Researcher: The target is D-aminoacyl-tRNA deacylase from Bacillus cytotoxicus: MRVVLQRSKEASVTVDGEIVGQIPFGLTLLVGITHEDTEQDAAYIAEKIANLRIFEDENGKMNHSILDVKGQVLSISQFTLYGDCRKGRRPNFMNAAKPDYAERLYDFFNEEIRKQGLHVETGKFGAMMDVSLVNDGPVTLIVESK

The starting antibody Fv is: VH: QVQLQESGPGLVKPSETLSLTCTVSGFSSDFALIHWVRQAPGKGLEWLGVIQGDVWTEYNTPFTSRLTISVDTSKNQFSLKLSSVTAADTAVYYCARRIELALEHWGQGTLVTVSS VL: EIVLTQSPDFQSVTPKEKVTITCRASQSVSKYLHWYQQKPDQSPKLLIKHASTLMSGIPSRFSGSGSGTDFTLTINSLEAEDAATYYCQQSQEDPRTFGQGTKLEIK

Folding the sequences together gives this model.
């Protein structure tokens, strides 16, 4: 399981011309799922994201988690994170999980984040999405379950 | 605005190949999840298969030897071919866009009659 | 393959009455059950996804409930325009399957 996270000011996702999810600040997640991912992988990453110390404290040091600053999560499914671009002009997506499995595990992952005490906004799985955000920092991390 | 439109011949002879297109607009055909569903006259809905762009396809088991679903992303067109047709293949054929596991947007459907 | 059995197959109903349609799955489909309305000579229309989420633009008299194997579509205070055939559909696994349909007619 692979998640690209960006520390975000205001962020939103638009599908078919309508905003379907938005947060005032926190983290925007791009979530990729591969064939061998399990609920254990999703739970591991959900807990790690909730507790990463990547927000500044009163002294300007990164000692706070998203929980400490009461940030919100915008979670976006992104199977193209498993695109292999090493050959030719077309990415190869064979390592991305099939859509049914990916969506069910993505739903589980979002619930695991909510169980950490975070508010989670989502896009729509299977739709093309316009994601708007201001990266706050910038701070961008790639979190993998192995 | 999201639109799907099926097109093809209204009449196909037994043993020939049924060929349909689904032209989409208002969304990108790249990575779109498009399902095909048919409905025999006066009958219920039967799922035929699904395609995700040019990446992945899945077919309902009875159709695996006769059915091909494909896409031409440069034309925003999905295609269905069903070979060796019989009168049992007479139906209204629908293409539908899947979002969040549900078939949210449907074409108007096209009737195909298999008759000599 | 997951078989969906709807009840009733047909019901003649008076406007403003409450209508209940059930869908039973042969094995658990979790929340991944959807309801469609189909009027004569029209394509199906998604009413409710994931058992209970009402689609935008669908009247609030429609509601869905259930999980696992037993699901219900409810129409509170039926309108004449609700005369149609209703289908449940599961997306827990392939092949996708539909219930046999429930036809509602107005008395």
């Amino acid at each position: 399981m692979r998640v690209v996270l960006q520390r975000s000011k205001e962020a939103s996702v638009t599908v078919d011309g309508e905003i379907v999810g938005q947060i005032p600040f926190g983290l925007t997640l791009l979530v990729g799922i591969t064939h061998e991912d399990t609920e254990q992988d999703a739970a591991y990453i959900a807990e790690k994201i909730a507790n990463l110390r990547i927000f500044e404290d009163e002294n300007g040091k990164m000692n706070h988690s998203i929980l400490d600053v009461k940030g919100q999560v915008l979670s976006i499914s992104q199977f193209t994170l498993y695109g292999d671009c090493r050959k030719g002009r077309r990415p190869n997506f064979m390592n991305a999980a099939k859509p049914d499995y990916a969506e069910r595990l993505y739903d589980f992952f979002n619930e695991e984040i909510r169980k950490q005490g975070l508010h989670v906004e989502t896009g729509k799985f299977g739709a093309m999405m316009d994601v708007s955000l201001v990266n706050d920092g910038p701070v961008t991390l790639i979190v993998e379950s192995k | 605005q999201v639109q799907l439109q099926e097109s093809g011949p209204g009449l196909v002879k037994p043993s020939e190949t049924l060929s349909l297109t689904c032209t989409v607009s208002g969304f990108s055909s790249d990575f779109a999840l498009i399902h095909w569903v048919r409905q025999a006259p006066g009958k219920g809905l039967e799922w035929l298969g699904v395609i995700q762009g040019d990446v992945w396809t899945e077919y309902n088991t009875p159709f695996t030897s006769r059915l091909t679903i494909s896409v031409d992303t440069s034309k925003n067109q999905f295609s269905l071919k069903l070979s060796s047709v019989t009168a049992a293949d007479t139906a209204v054929y629908y293409c539908a866009r899947r979002i969040e596991l549900a078939l949210e947007h449907w074409g108007q459907g096209t009737l195909v009659t298999v008759s000599s | 393959e997951i078989v969906l059995t709807q009840s009733p197959d047909f019901q003649s109903v008076t406007p403003k009455e409450k209508v209940t349609i059930t869908c039973r799955a042969s094995q658990s489909v979790s929340k991944y059950l959807h309801w469609y309305q189909q009027k004569p000579d029209q394509s199906p229309k998604l009413l409710i996804k994931h058992a209970s989420t009402l689609m935008s633009g669908i009247p609030s008299r429609f509601s869905g409930s259930g999980s696992g194997t037993d699901f219900t579509l409810t129409i509170n205070s039926l309108e004449a325009e609700d005369a149609a055939t209703y289908y449940c559909q599961q997306s827990q696994e392939d092949p996708r399957t539909f219930g046999q349909g429930t036809k509602l007619e107005i008395k």

Where do they meet?

Modeller: All structures and binding effects here are predicted, not measured. Numbering is sequential along each chain; antibody residues carry VH or VL, and the rest are the target's. VH covers a hydrophobic patch of Phe79, Phe93 and Pro99, and its CDR-H3 runs along Lys124 and Phe125. Both chains meet a charged helical stretch containing Asp100, Glu103, Arg104 and Asp107.

Researcher: Is the VH Glu58Asp variant going to bind the target worse?

Modeller: No, about equally, by prediction. This CDR-H2 glutamate only grazes Lys98, and the shorter aspartate makes no lasting contact. Some contacts elsewhere drop out at no evident cost. The start remains the running best.

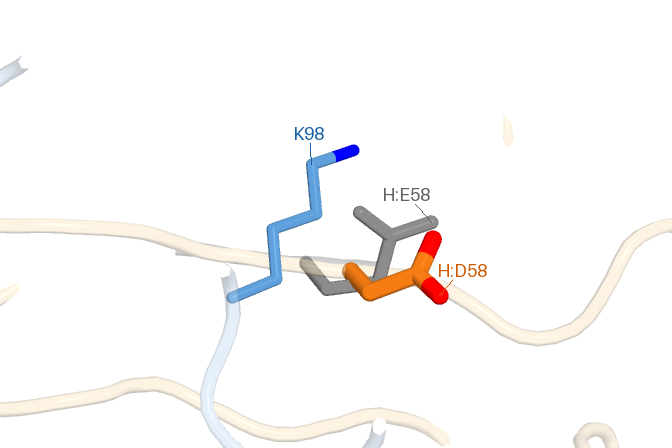
VH Glu58Asp near Lys98, with the old side chain gray, the new one orange and target residues blue. These views use one predicted model apiece and draw its polar contacts as dashes; the text counts only contacts that most of the models share.

Researcher: Should a variant with VH Gly26Tyr, VH Glu100Ser and VL Arg96His keep, gain or lose binding?

Modeller: It is likely to lose binding. Originally, VH Gly26 brushes Asp16, VH Glu100 lies against Lys124 and bonds to the Phe125 backbone, and VL Arg96 forms a salt bridge with Asp100. Losing that bridge may matter, but the variant cannot be placed reliably, so the cause is uncertain.

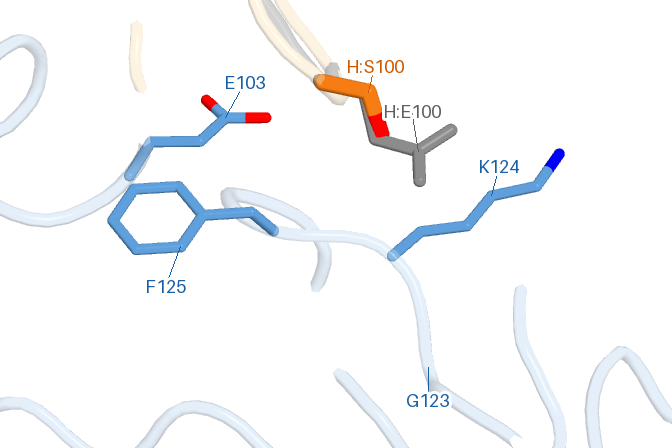
VH Glu100Ser with Glu103, Lys124 and Phe125.

Researcher: Is VH Val55Phe with VL Gln92Tyr and VL Arg96Asn an improvement over the running best?

Modeller: No, it is probably a step backward in predicted binding. Beforehand, VH Val55 skims Phe93 and the VL Gln92 backbone bonds to Arg104. The new contacts are unresolved, though asparagine cannot replace the charge VL Arg96 offers Asp100.

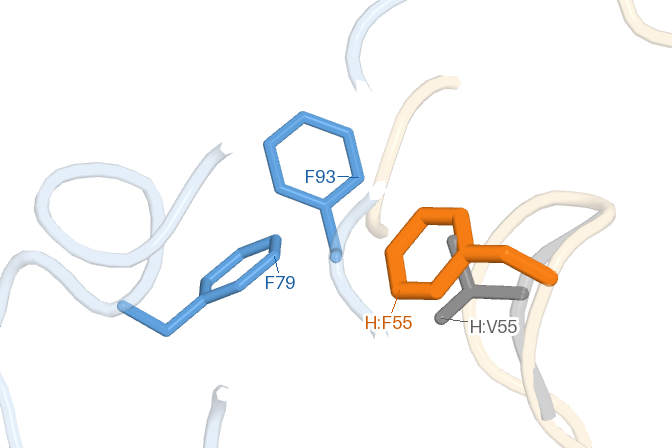
VH Val55Phe with Phe79 and Phe93.

Researcher: Is the VH Arg98Tyr variant going to bind worse?

Modeller: Yes, it is predicted to. This CDR-H3 arginine pairs with Asp100 and Glu103, while the tyrosine variant has no dependable binding geometry. A bulky ring may fit poorly beside those acids.

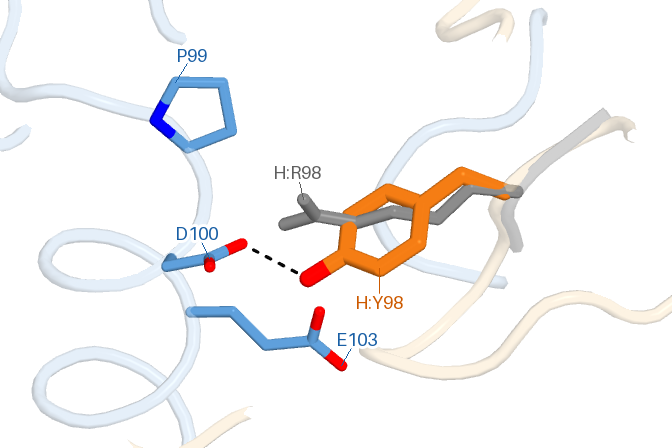
VH Arg98Tyr with Pro99, Asp100 and Glu103.

Researcher: Is VH Gln52Phe expected to keep, gain or lose binding?

Modeller: It is likely to gain binding, and becomes the running best. In CDR-H2, glutamine rests against Pro99, whereas phenylalanine reaches Phe79 too. Covering more of the hydrophobic patch plausibly outweighs the lost salt bridge between VH Asp54 and Arg90.

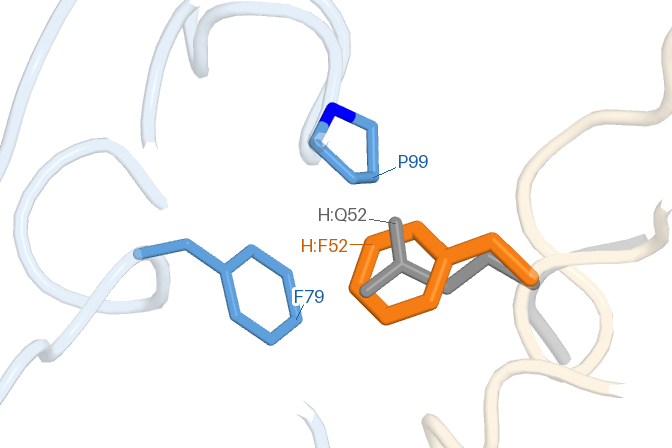
VH Gln52Phe with Phe79 and Pro99.

Researcher: Do VH Trp56Phe, VH Ile99Leu and VH Ala102Gly together improve on that?

Modeller: No, they are computed to be on par, and are not kept. Either ring at VH 56 lies against Lys98 and Pro99. VH 99 trades Lys124 for Gly126 and Ala127, and VH 102 has no stable contact either way. Packing seems to be rearranged without net benefit.

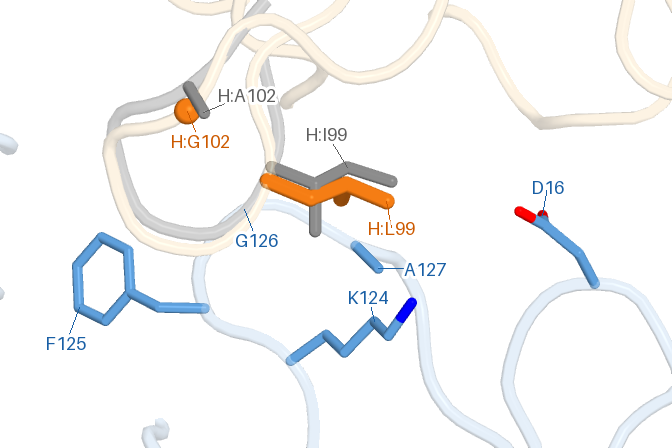
VH Ile99Leu and VH Ala102Gly with Lys124, Gly126 and Ala127.

Researcher: Will VH Arg98Gln with VH Glu104Leu bind worse?

Modeller: No, better, by prediction, and both join the running best. VH Gln98 replaces the two salt bridges with a hydrogen bond to Asp100, so a positive charge appears dispensable there. VH 104 gives up a marginal contact with Lys124. Elsewhere, VH Glu58 gains a salt bridge with Lys98, and CDR-H3 adds packing against Ala127 and Asp100. Neither mutation can be credited alone.

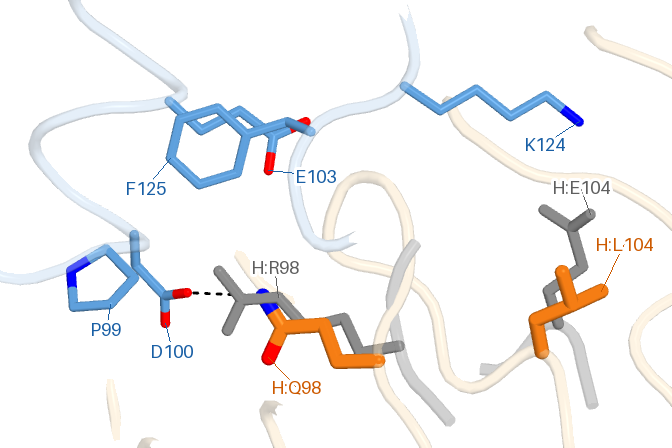
VH Arg98Gln and VH Glu104Leu with Asp100, Glu103 and Lys124.

Researcher: Should VH Phe52Trp with VH Glu100Tyr keep, gain or lose binding?

Modeller: It is likely to lose binding. Tryptophan still covers Phe79 and Pro99, and tyrosine still meets Lys124, but the backbone hydrogen bond to Phe125 disappears. So do the links from VH Glu58 to Lys98 and VL Tyr32 to Asp107, although other contacts form. The larger rings may shift the antibody.

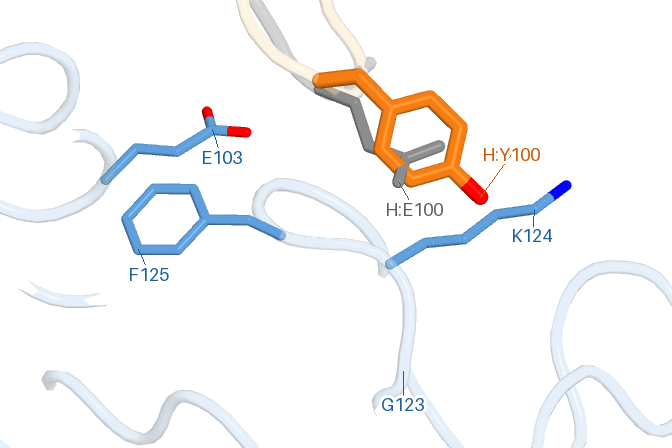
VH Glu100Tyr with Glu103, Lys124 and Phe125.

Researcher: Is VH Asp30Ile with VL Glu93Asp an improvement?

Modeller: No, it is modelled as on par and is set aside. Either residue at VH 30 only grazes Met128, and neither acid at VL 93 holds a contact, which suggests both positions are peripheral.

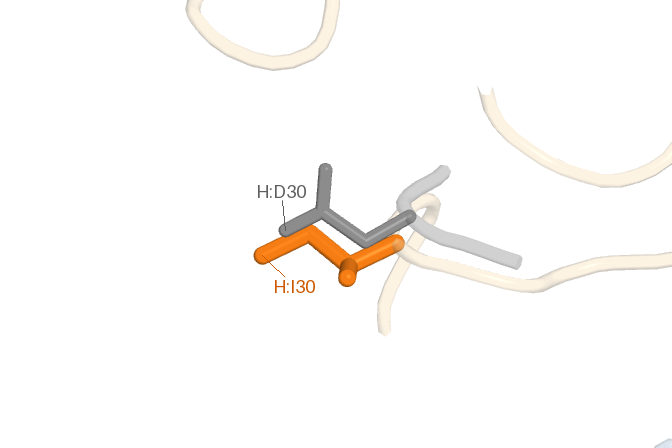
VH Asp30Ile, with no target residue close enough to draw.

Researcher: Will a variant combining VH Glu58Asp, VL Val29Ile and VL Glu93Asp bind worse?

Modeller: No, predicted binding is about equal, and the running best stands. Shortening VH Glu58 breaks its bridge to Lys98, perhaps offset by VH Asp54 pairing with Arg90 and VH Val55 meeting Phe93. Neither VL position engages the target steadily, before or after.

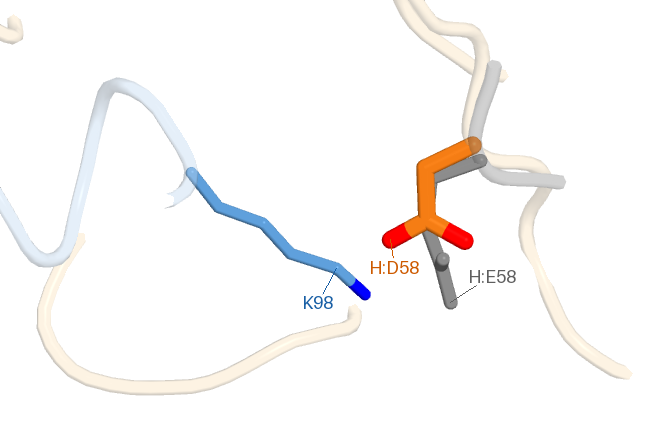
VH Glu58Asp with Lys98.

Researcher: Are VL Val29Ile, VL Lys31Ser and VL Glu93Asp together expected to keep, gain or lose binding?

Modeller: They are likely to gain slightly, and all three are carried forward. VL Ser31 forfeits a salt bridge with Asp107, VL Ile29 makes no lasting contact, and VL Asp93 just brushes Arg104. VH Val55 settles against Phe93, but these contacts do not clearly explain the gain.

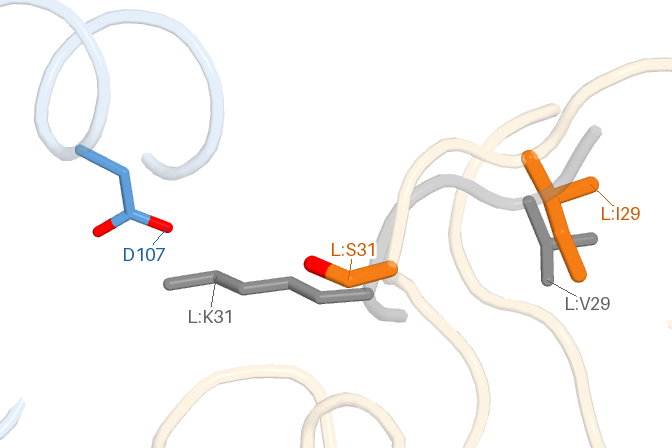
VL Lys31Ser and VL Val29Ile with Asp107.

Researcher: Is VH Phe31Tyr with VH Leu101Phe an improvement over the running best?

Modeller: No, it is a large predicted step backward. VH Tyr31 keeps the contacts with Phe79 and Phe93. VH Phe101 still meets Asp100 and Glu103 and adds Arg104, but loses leucine's backbone hydrogen bond to Glu103. The bridge to Lys98 also goes. A hydroxyl in the hydrophobic patch or crowding at the helix could be responsible.

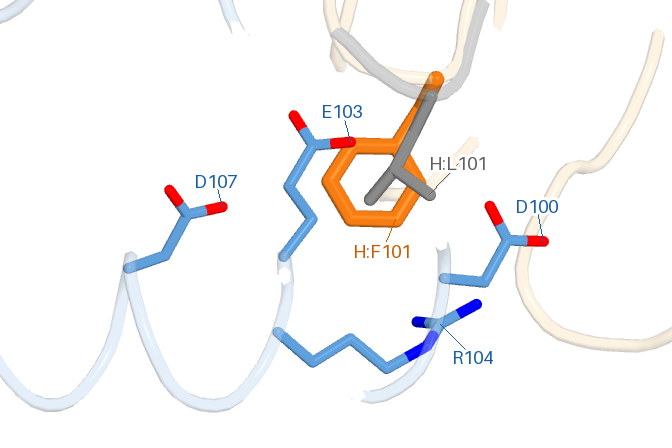
VH Leu101Phe with Asp100, Glu103 and Arg104.

Researcher: Is the VH Phe31Thr variant going to bind worse?

Modeller: Yes, far worse, by prediction. The CDR-H1 phenylalanine nestles against Phe79 and Phe93, while threonine scarcely reaches Phe79 and Gly126. As the only mutation, it suggests that this aromatic cluster is an anchor, which new contacts elsewhere with Met128 and Gly126 cannot replace.

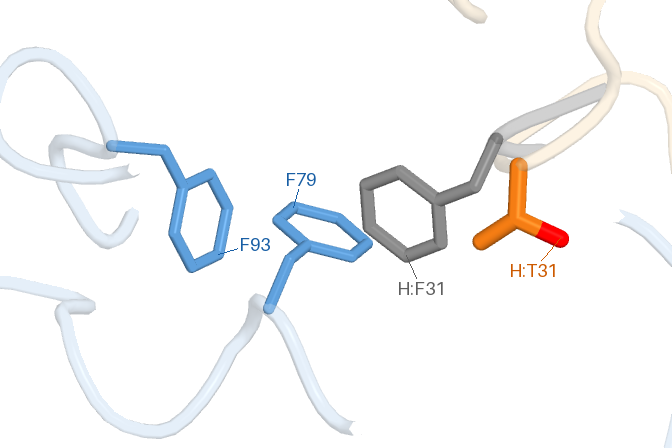
VH Phe31Thr with Phe79 and Phe93.

Researcher: Should VH Glu100Gln with VL Ser91Tyr keep, gain or lose binding?

Modeller: It is likely to lose binding. Both positions retain their backbone hydrogen bonds, to Phe125 and Arg104 respectively, but VL Gln92 lets go of Arg104 and VH Glu58 of Lys98. The cost may come from removing a negative charge beside Lys124 or from adding bulk to CDR-L3.

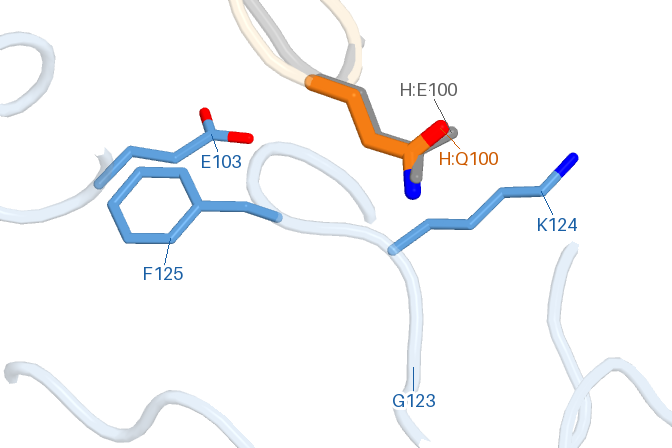
VH Glu100Gln with Glu103, Lys124 and Phe125.

Researcher: Do VH Ser28Leu, VH Glu100Trp and VL Ser91Gln together improve on the running best?

Modeller: No, they are a large step backward in computed binding. Beforehand, VH Ser28 skims Met128, while VH Glu100 and VL Ser91 bond through their backbones to Phe125 and Arg104. Three larger side chains may disrupt that close fit, but no trustworthy arrangement emerges to confirm it.

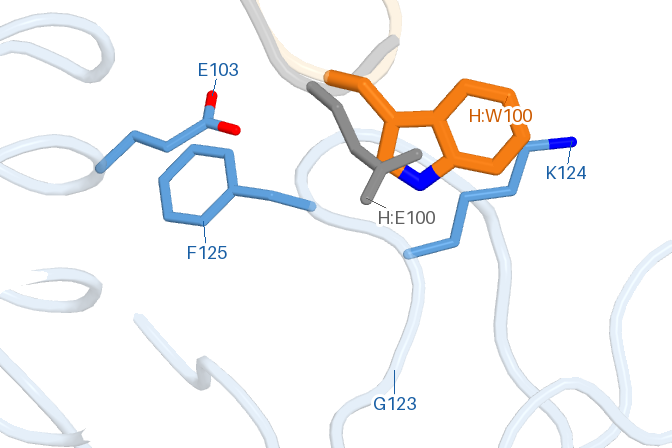
VH Glu100Trp with Glu103, Lys124 and Phe125.

Researcher: Which design is best overall?

Modeller: The one carrying VH Gln52Phe, VH Arg98Gln, VH Glu104Leu, VL Val29Ile, VL Lys31Ser and VL Glu93Asp: VH: QVQLQESGPGLVKPSETLSLTCTVSGFSSDFALIHWVRQAPGKGLEWLGVIFGDVWTEYNTPFTSRLTISVDTSKNQFSLKLSSVTAADTAVYYCARQIELALLHWGQGTLVTVSS VL: EIVLTQSPDFQSVTPKEKVTITCRASQSISSYLHWYQQKPDQSPKLLIKHASTLMSGIPSRFSGSGSGTDFTLTINSLEAEDAATYYCQQSQDDPRTFGQGTKLEIK

It is predicted to bind far better than the start, with moderate confidence in the interface.

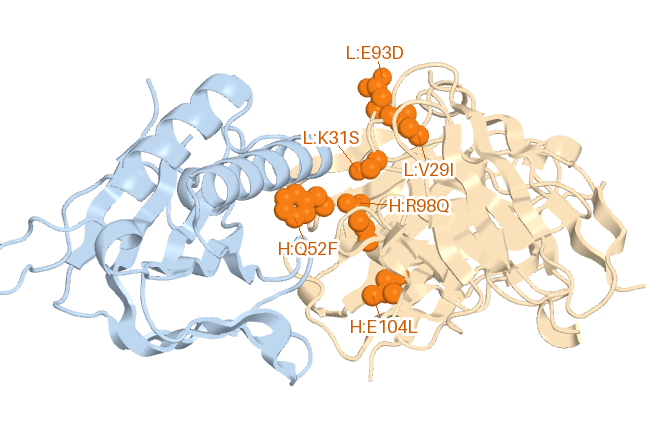
The whole final complex, with the target pale blue, the binder pale orange and side chains that differ from the start as orange spheres.

Researcher: What does this target want from a binder?

Modeller: The predictions favor phenylalanines at VH 31 and VH 52 over Phe79, Phe93 and Pro99, with an aromatic ring at VH 56 against Lys98 and Pro99. At Asp100 they favor polar partners, VH Gln98 and VL Arg96, while VL Tyr32 lies against Arg104 and bonds to Asp107. They also favor keeping VH Glu100, VH Leu101, VL Ser91 and VL Gln92, whose backbones bond to Phe125, Glu103 and Arg104.

The clearest things to avoid are threonine at VH 31 and tyrosine at VH 98. Replacing VH Glu100 or VL Arg96, or enlarging VH Leu101 or VL Ser91, also looks unfavorable, though that evidence comes only from combined mutations. Not every salt bridge needs preserving, since each predicted improvement gives up at least one.